# Designing a minibinder for an archaeal TrmB-family protein

A leucine at the very tip of the target chain marks one end of this binding site, which runs over helices rich in nonpolar side chains. The target is an archaeal transcription regulator TrmB N-terminal domain-containing protein, and the binder is a 65-residue minibinder.

Target sequence: MANPFSKNLCSPNQIEGIDLNQLVSGVLTLNELETSILFLLFDENLSALELSKLTRKHRSTIQKALSTLMGKGLIIRRKKGLKRGYHYTYASIPKGKVKEIMIRYIDEQTKCLVERIGEEL

Starting binder: NEEDEDEGDVRATMARMTQRVLDLLEEFRAAGGKASREQREAVLDAFLDLAPYHRRVKRAIRRRL

Co-folded model of the target and the binder:
Amino acid sequence: MANPFSKNLCSPNQIEGIDLNQLVSGVLTLNELETSILFLLFDENLSALELSKLTRKHRSTIQKALSTLMGKGLIIRRKKGLKRGYHYTYASIPKGKVKEIMIRYIDEQTKCLVERIGEEL
Amino acid sequence: NEEDEDEGDVRATMARMTQRVLDLLEEFRAAGGKASREQREAVLDAFLDLAPYHRRVKRAIRRRL
């Protein structure tokens, strides 16, 4: 029964309170680890081993998160080092592209709902 | 505080508002030709709650990220 107050979405305080991590993770549908990795990669290129050390997560868990981020087009993988001992490093795409992906994601959700409403009402 | 789900949890807020639209739309569809005017208006009202929130999230993305 407290929902009448939740419909006041125009309150400036609600907008000011948005946490940047939750903004990114919420729009891109990322878990806490995936979001943390993305933010780390904004600052520098890192290997899976370095990410494992920084996050204190097992390497296999890191590889799953990296796979998700690459599948969403948010990071790229680069081959680094010599052929006999090469490894991969990861980098985020430019922040401007991340913004575009996030905006597109919201726009596509809106478009989908509008189309369904128009077809079924 | 974490009980204030609308301010600090964009994913939960968007998911809740989206699911409400989808749930109401399914109720409208399930009623078929018997759907009431009130059921139609409930779908539209739920979407009209969501659309302004989408616009505010997009503004935050453009300005804060």
């Amino acid at each position: 029964m407290a929902n009448p107050f939740s419909k006041n979405l125009c309150s400036p305080n609600q907008i000011e309170g948005i946490d940047l991590n939750q903004l990114v993770s919420g729009v891109l549908t990322l878990n806490e680890l995936e979001t943390s990795i993305l933010f780390l990669l904004f600052d520098e290129n890192l290997s899976a081993l370095e990410l494992s050390k920084l996050t204190r997560k097992h390497r296999s868990t890191i590889q799953k998160a990296l796979s998700t981020l690459m599948g969403k087009g948010l990071i790229i993988r680069r081959k680094k080092g010599l052929k006999r001992g090469y490894h991969y490093t990861y980098a985020s795409i430019p922040k401007g592209k991340v913004k575009e992906i996030m905006i597109r994601y919201i726009d596509e959700q809106t478009k989908c709902l509008v189309e369904r409403i128009g077809e079924e009402l | 505080n974490e009980e204030d789900e609308d301010e600090g949890d964009v994913r939960a807020t968007m998911a809740r508002m989206t699911q409400r639209v989808l749930d109401l739309l399914e109720e409208f569809r399930a009623a078929g030709g018997k759907a009431s005017r009130e059921q139609r208006e409930a779908v539209l009202d739920a979407f009209l709650d969501l659309a302004p929130y989408h616009r505010r999230v997009k503004r935050a993305i453009r300005r804060r990220l």

Nothing here was measured: all structures and effects on binding are computed predictions. Mutations are always in the binder, and each design is compared with the working design, the best so far.

## E7K, L22F, R62K

Q: E7 grazes target N13 and G17, L22 rests on target L113, and R62 on target I103. What do E7K, L22F and R62K do?

A: Predicted binding is reduced. F22 and K62 keep the same partners, while K7 has no steady one. These small contact changes leave the loss unexplained.

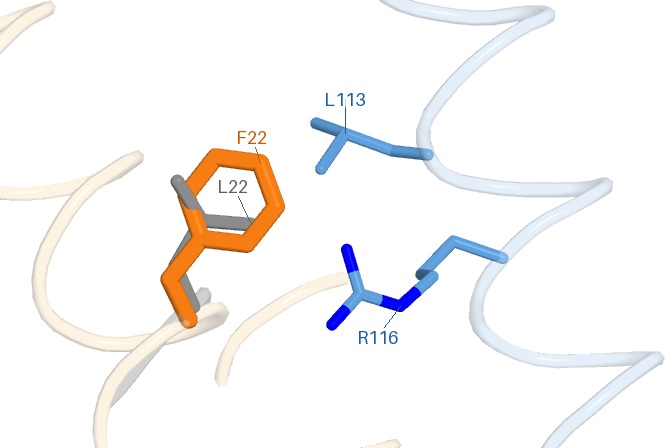
L22F beside target L113 and R116, with the old side chain gray, the new one orange and target residues blue. The close-ups each come from a single predicted structure, whose polar contacts are dashed; the description keeps to bonds found in a majority of the models.

## T18V, L25F, D49P

Q: T18 brushes target L113, L25 lies against target R116 and E120, and D49 has no lasting contact. How do T18V, L25F and D49P fare?

A: The predicted loss is large, and the binder cannot be placed reliably. Proline lacks the backbone NH that helices use for hydrogen bonding, so P49 may disrupt helix 3, though the other mutations could contribute.

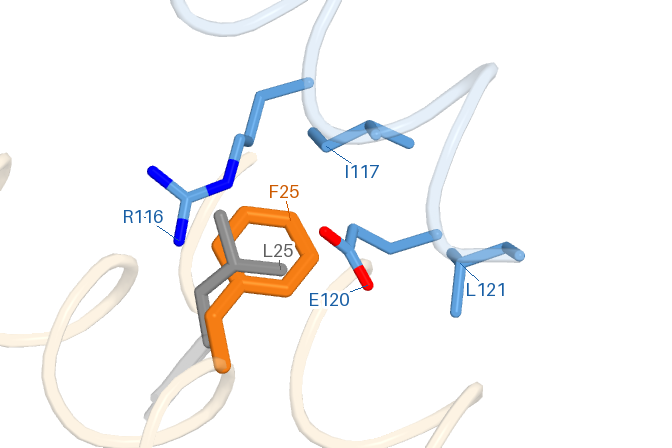
L25F with target R116, I117, E120 and L121.

## D6A, L22M, L44F

Q: D6 has no regular partner, L22 meets target L113, and L44 meets target L121. What follows from D6A, L22M and L44F?

A: They are expected to hurt badly. A6 stays free, F44 remains on L121, and M22 shifts to target R116. Trading the nonpolar L113 for a charged neighbor may weaken the packing.

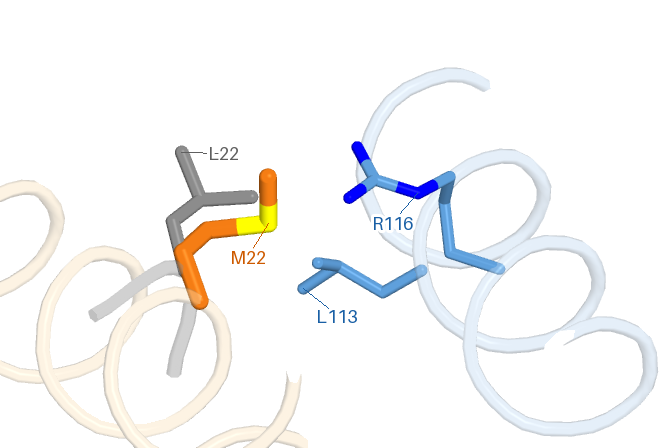
L22M near target L113 and R116.

## L25N, R56K, A60E

Q: L25 contacts target R116 and E120, R56 target I15, and A60 target L23. What about L25N, R56K and A60E?

A: Predicted binding is sharply reduced. N25 moves to target I117, K56 lets go of I15, and E60 sits on L23. Polar groups pressed against hydrocarbon probably give up water without finding replacement hydrogen bonds.

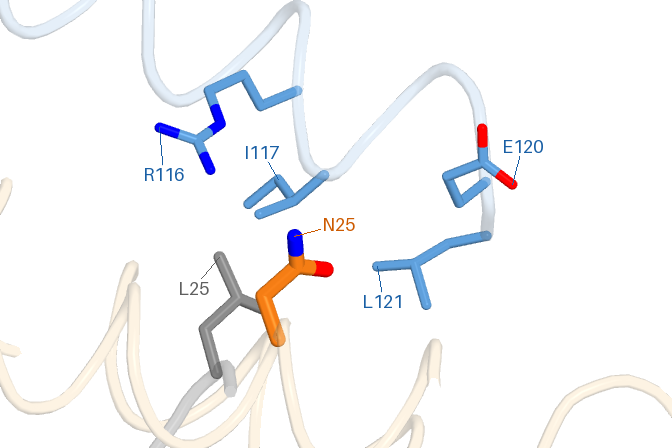
L25N among target R116, I117, E120 and L121.

## E7D, R40K, F47L

Q: E7 skims target N13 and G17, R40 leans on target L121, and F47 spans target T110, L113, V114 and I117. Where do E7D, R40K and F47L lead?

A: To a large predicted loss. D7 comes free and K40 keeps L121, but L47 retains only I117. Leucine seems too small to cover the patch beneath the ring.

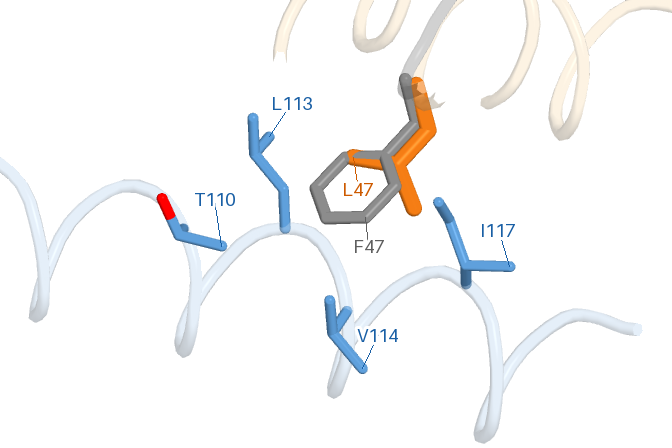
F47L facing target T110, L113, V114 and I117.

## G8R, R11G, M17L

Q: G8 grazes target G17 and Q22, R11 rests on target G26 and hydrogen-bonds to the backbone of target L30, and M17 has no steady contact. What do G8R, R11G and M17L bring?

A: Predicted binding is improved, and all three enter the working design. R8 lightly touches target Q14, G17, I18 and Q22, G11 only brushes G26, and L17 stays off the target. The contacts offer no clear explanation, particularly since the L30 hydrogen bond disappears.

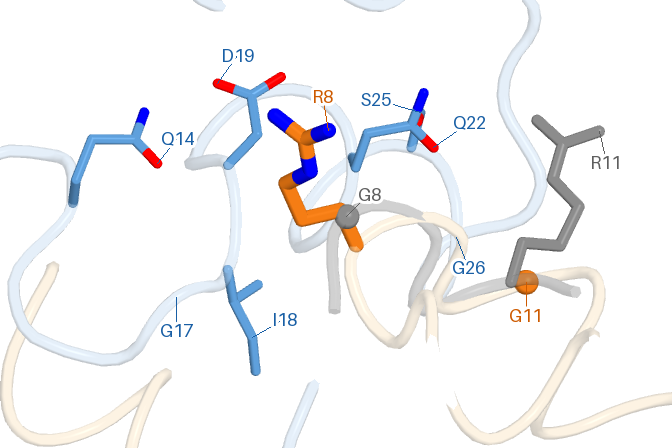
G8R and R11G near target Q14, G17, I18, Q22 and G26.

## G11K, R40A, L44M

Q: G11 just reaches target G26, while R40 and L44 both press on target L121. What happens with G11K, R40A and L44M?

A: The set is expected to hurt. K11 settles on G26 and M44 keeps L121, but A40 hardly reaches it. Arginine's long stem may help cover that terminal leucine.

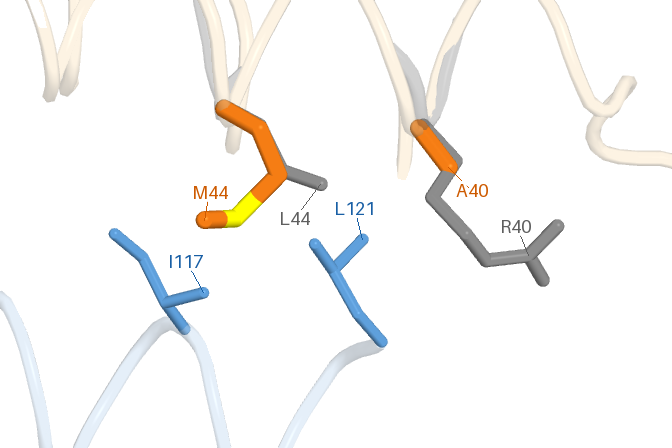
L44M and R40A beside target I117 and L121.

## R40M, L50I, I61R

Q: R40 contacts target L121, L50 skims target L113, and I61 nestles among target L23, K99, M102 and I103. How do R40M, L50I and I61R compare?

A: Predicted binding is greatly reduced, with no dependable docking arrangement. I61R is a plausible cause, since it brings a long, charged side chain into a largely nonpolar pocket.

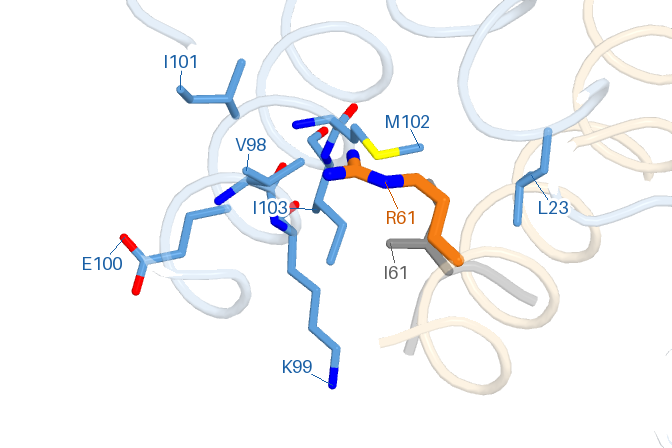
I61R laid onto the working design's pose, with target L23, K99, M102 and I103.

## L22S, R29Y, R59W

Q: L22 sits on target L113, while R29 and R59 graze target E120 and E16, respectively. What comes of L22S, R29Y and R59W?

A: A predicted loss. Y29 hydrogen-bonds to the backbone of target R116 and W59 lies on target I15, but S22 merely brushes R116, and binder F47 also leaves L113. The new contacts apparently cannot make up for the changed packing there.

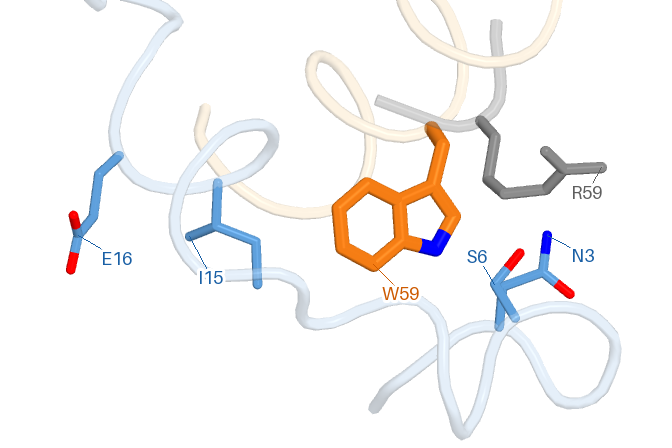
R59W near target N3, S6, I15 and E16.

## T18D, L22R, I61Q

Q: T18 skims target Q109 and L113, L22 covers L113, and I61 fills the pocket by target M102. What is the effect of T18D, L22R and I61Q?

A: They are expected to hurt severely, and the binder's position becomes uncertain. Each makes a side chain near nonpolar target surface more polar, so the cost may be shared.

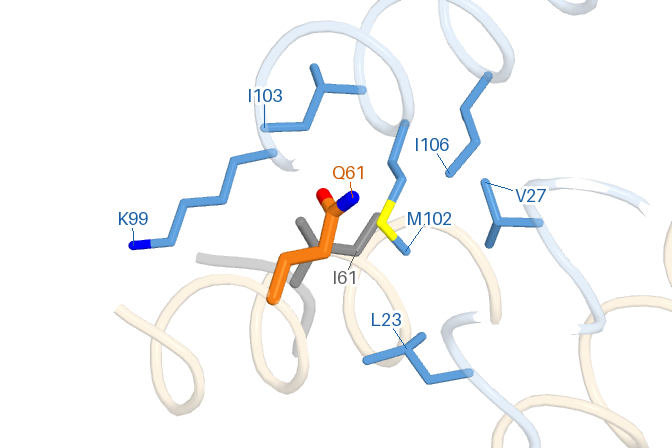
I61Q superimposed on the working design's pose, with target L23, K99, M102 and I103.

## L25I, R29E, R62K

Q: L25 now lies on target R116 and I117, R29 grazes target E120, and R62 contacts target I103 and hydrogen-bonds through its backbone to target K99. How do L25I, R29E and R62K perform?

A: Predicted binding is reduced. E29 forms a salt bridge with R116 but also approaches the negative E120, so repulsion may offset attraction. I25 loses I117, and K62 keeps only I103.

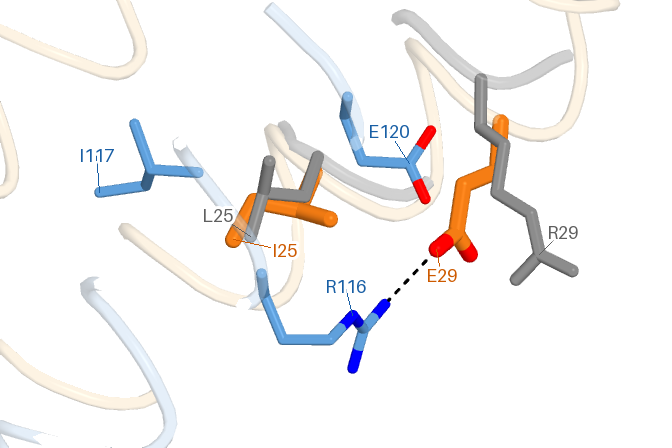
L25I and R29E facing target R116, I117 and E120.

## F28Y, I61E, L65D

Q: F28 covers target E120 and L121, I61 occupies its pocket, and L65 touches target L20, K99 and M102. What do F28Y, I61E and L65D change?

A: The result is a heavy predicted loss and no trustworthy pose. Although target K99 is positive, its hydrocarbon stem and nonpolar neighbors probably make a poor home for two acids.

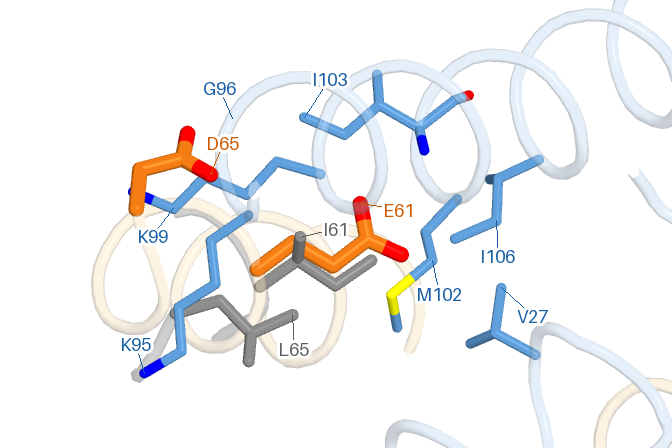
I61E and L65D placed on the working design's pose, near target K95, K99, M102 and I103.

## G11K, F47L, R64K

Q: G11 brushes target G26, F47 spans target L113, V114 and I117, and R64 touches target L20 and hydrogen-bonds to the backbone of target I18. What about G11K, F47L and R64K?

A: Predicted binding is much reduced. K11 grazes target G26 and T29, and K64 keeps the hydrogen bond while shifting to target L23. L47 again holds only I117, strengthening the suspicion that the ring matters.

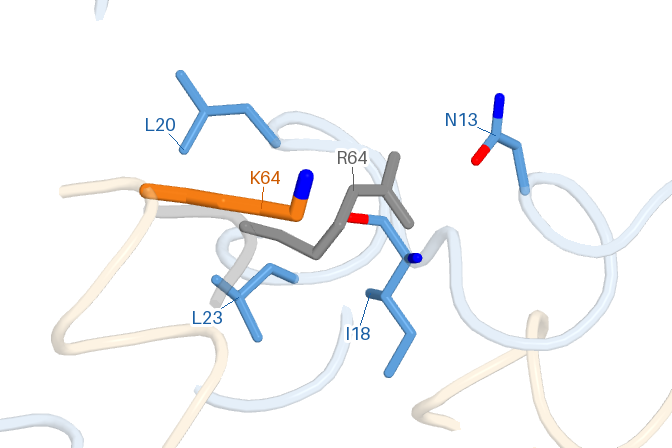
R64K with target N13, I18, L20 and L23.

## G11F, I61V, L65R

Q: G11 skims target G26, while I61 and L65 share target K99 and M102. How do G11F, I61V and L65R turn out?

A: A large loss is predicted, with no credible placement. Valine may underfill the pocket, and R65 brings positive charge toward K99. Neither effect can be separated from the added bulk of F11.

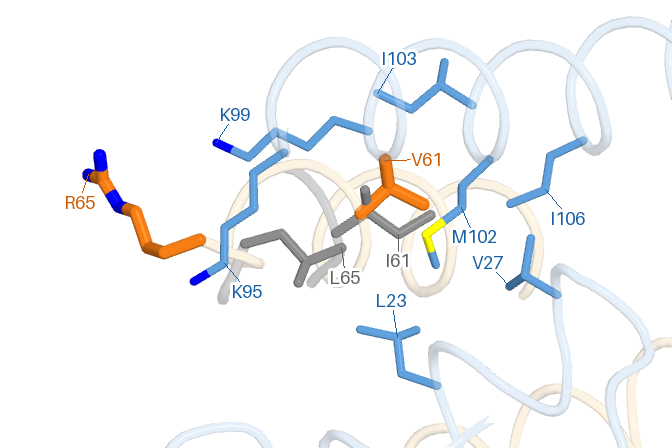
I61V and L65R overlaid on the working design's pose, with target L23, K95, K99, M102 and I103.

## M14L, F28Y, L65F

Q: M14 grazes target V27, F28 lies on target E120 and L121, and L65 meets target L20, K99 and M102. What results from M14L, F28Y and L65F?

A: A predicted gain, and all three join the working design. L14 reaches target I106, Y28 keeps its partners, and F65 adds target V24 and V98. Fuller nonpolar packing is the likely reason, though no mutation is tested alone. Y28's presence here also points to the acids as the cause of the loss with F28Y, I61E and L65D.

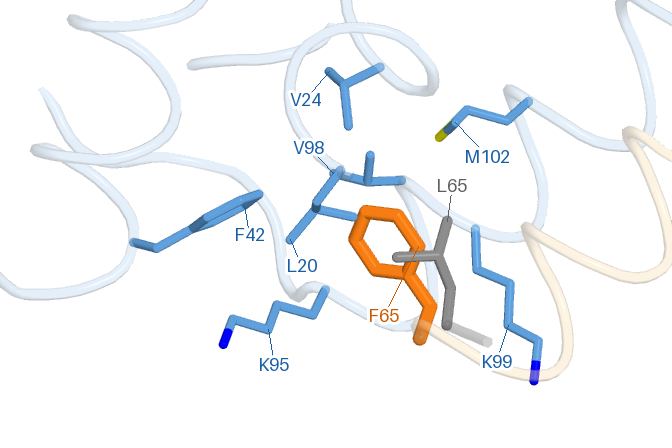
L65F among target L20, V24, V98, K99 and M102.

## R59Y, A60D, F65A

Q: R59 has no steady partner, A60 touches target L23, and F65 lies among target L20, V24, V98, K99 and M102. What do R59Y, A60D and F65A do?

A: They are expected to hurt. Y59 stays free, D60 puts a charge against L23, and A65 only grazes K99. Binder L14 also loses target I106. The vacated pocket and the poorly matched acid may both contribute.

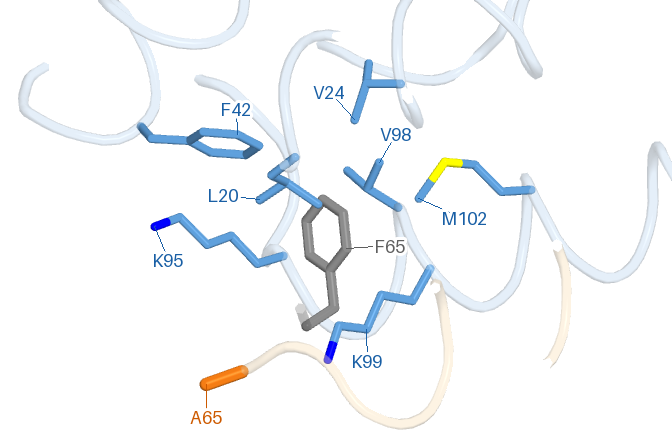
F65A with target L20, V24, V98, K99 and M102.

## What this target wants from a binder

The best design carries G8R, R11G, M14L, M17L, F28Y and L65F. Its modelled interface is confident, and its predicted binding is improved over the start.

Final binder: NEEDEDERDVGATLARLTQRVLDLLEEYRAAGGKASREQREAVLDAFLDLAPYHRRVKRAIRRRF

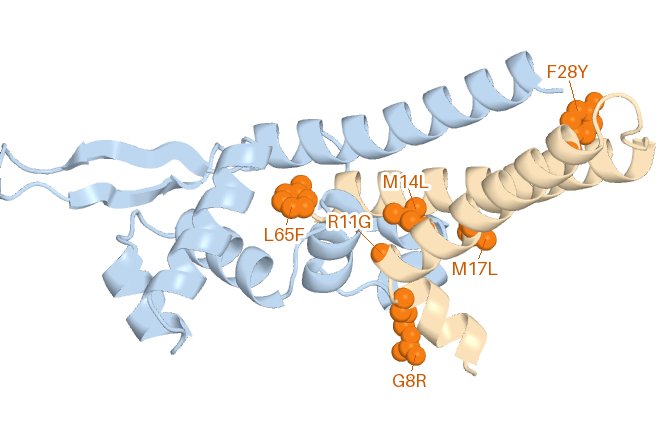
The whole final complex, with the target pale blue, the binder pale orange and side chains that differ from the start as orange spheres.

Because mutations come in groups, preferences at single positions are inferences. The predictions favor nonpolar packing in two regions. In one, binder I61 and the aromatic F65 fill the hollow lined by target L20, L23, V24, V98, K99, M102 and I103, with a small A60 alongside. In the other, binder F47 and leucines at 22 and 25 cover target L113, V114, R116 and I117, while Y28, R40, V43 and L44 surround target L121.

Between these regions, binder L14 rests on target I106, H54 hydrogen-bonds to target Q109 and T110, and K58 pairs with target D107. The last two binder positions are never varied, so their importance is untested.

The predictions argue against acids at binder position 60, charged or polar side chains at 61 and 65, shrinking 47, 61 or 65, replacing the leucines at 22 and 25, and proline within helix 3. They favor preserving close nonpolar fit over trading it for a new hydrogen bond or salt bridge.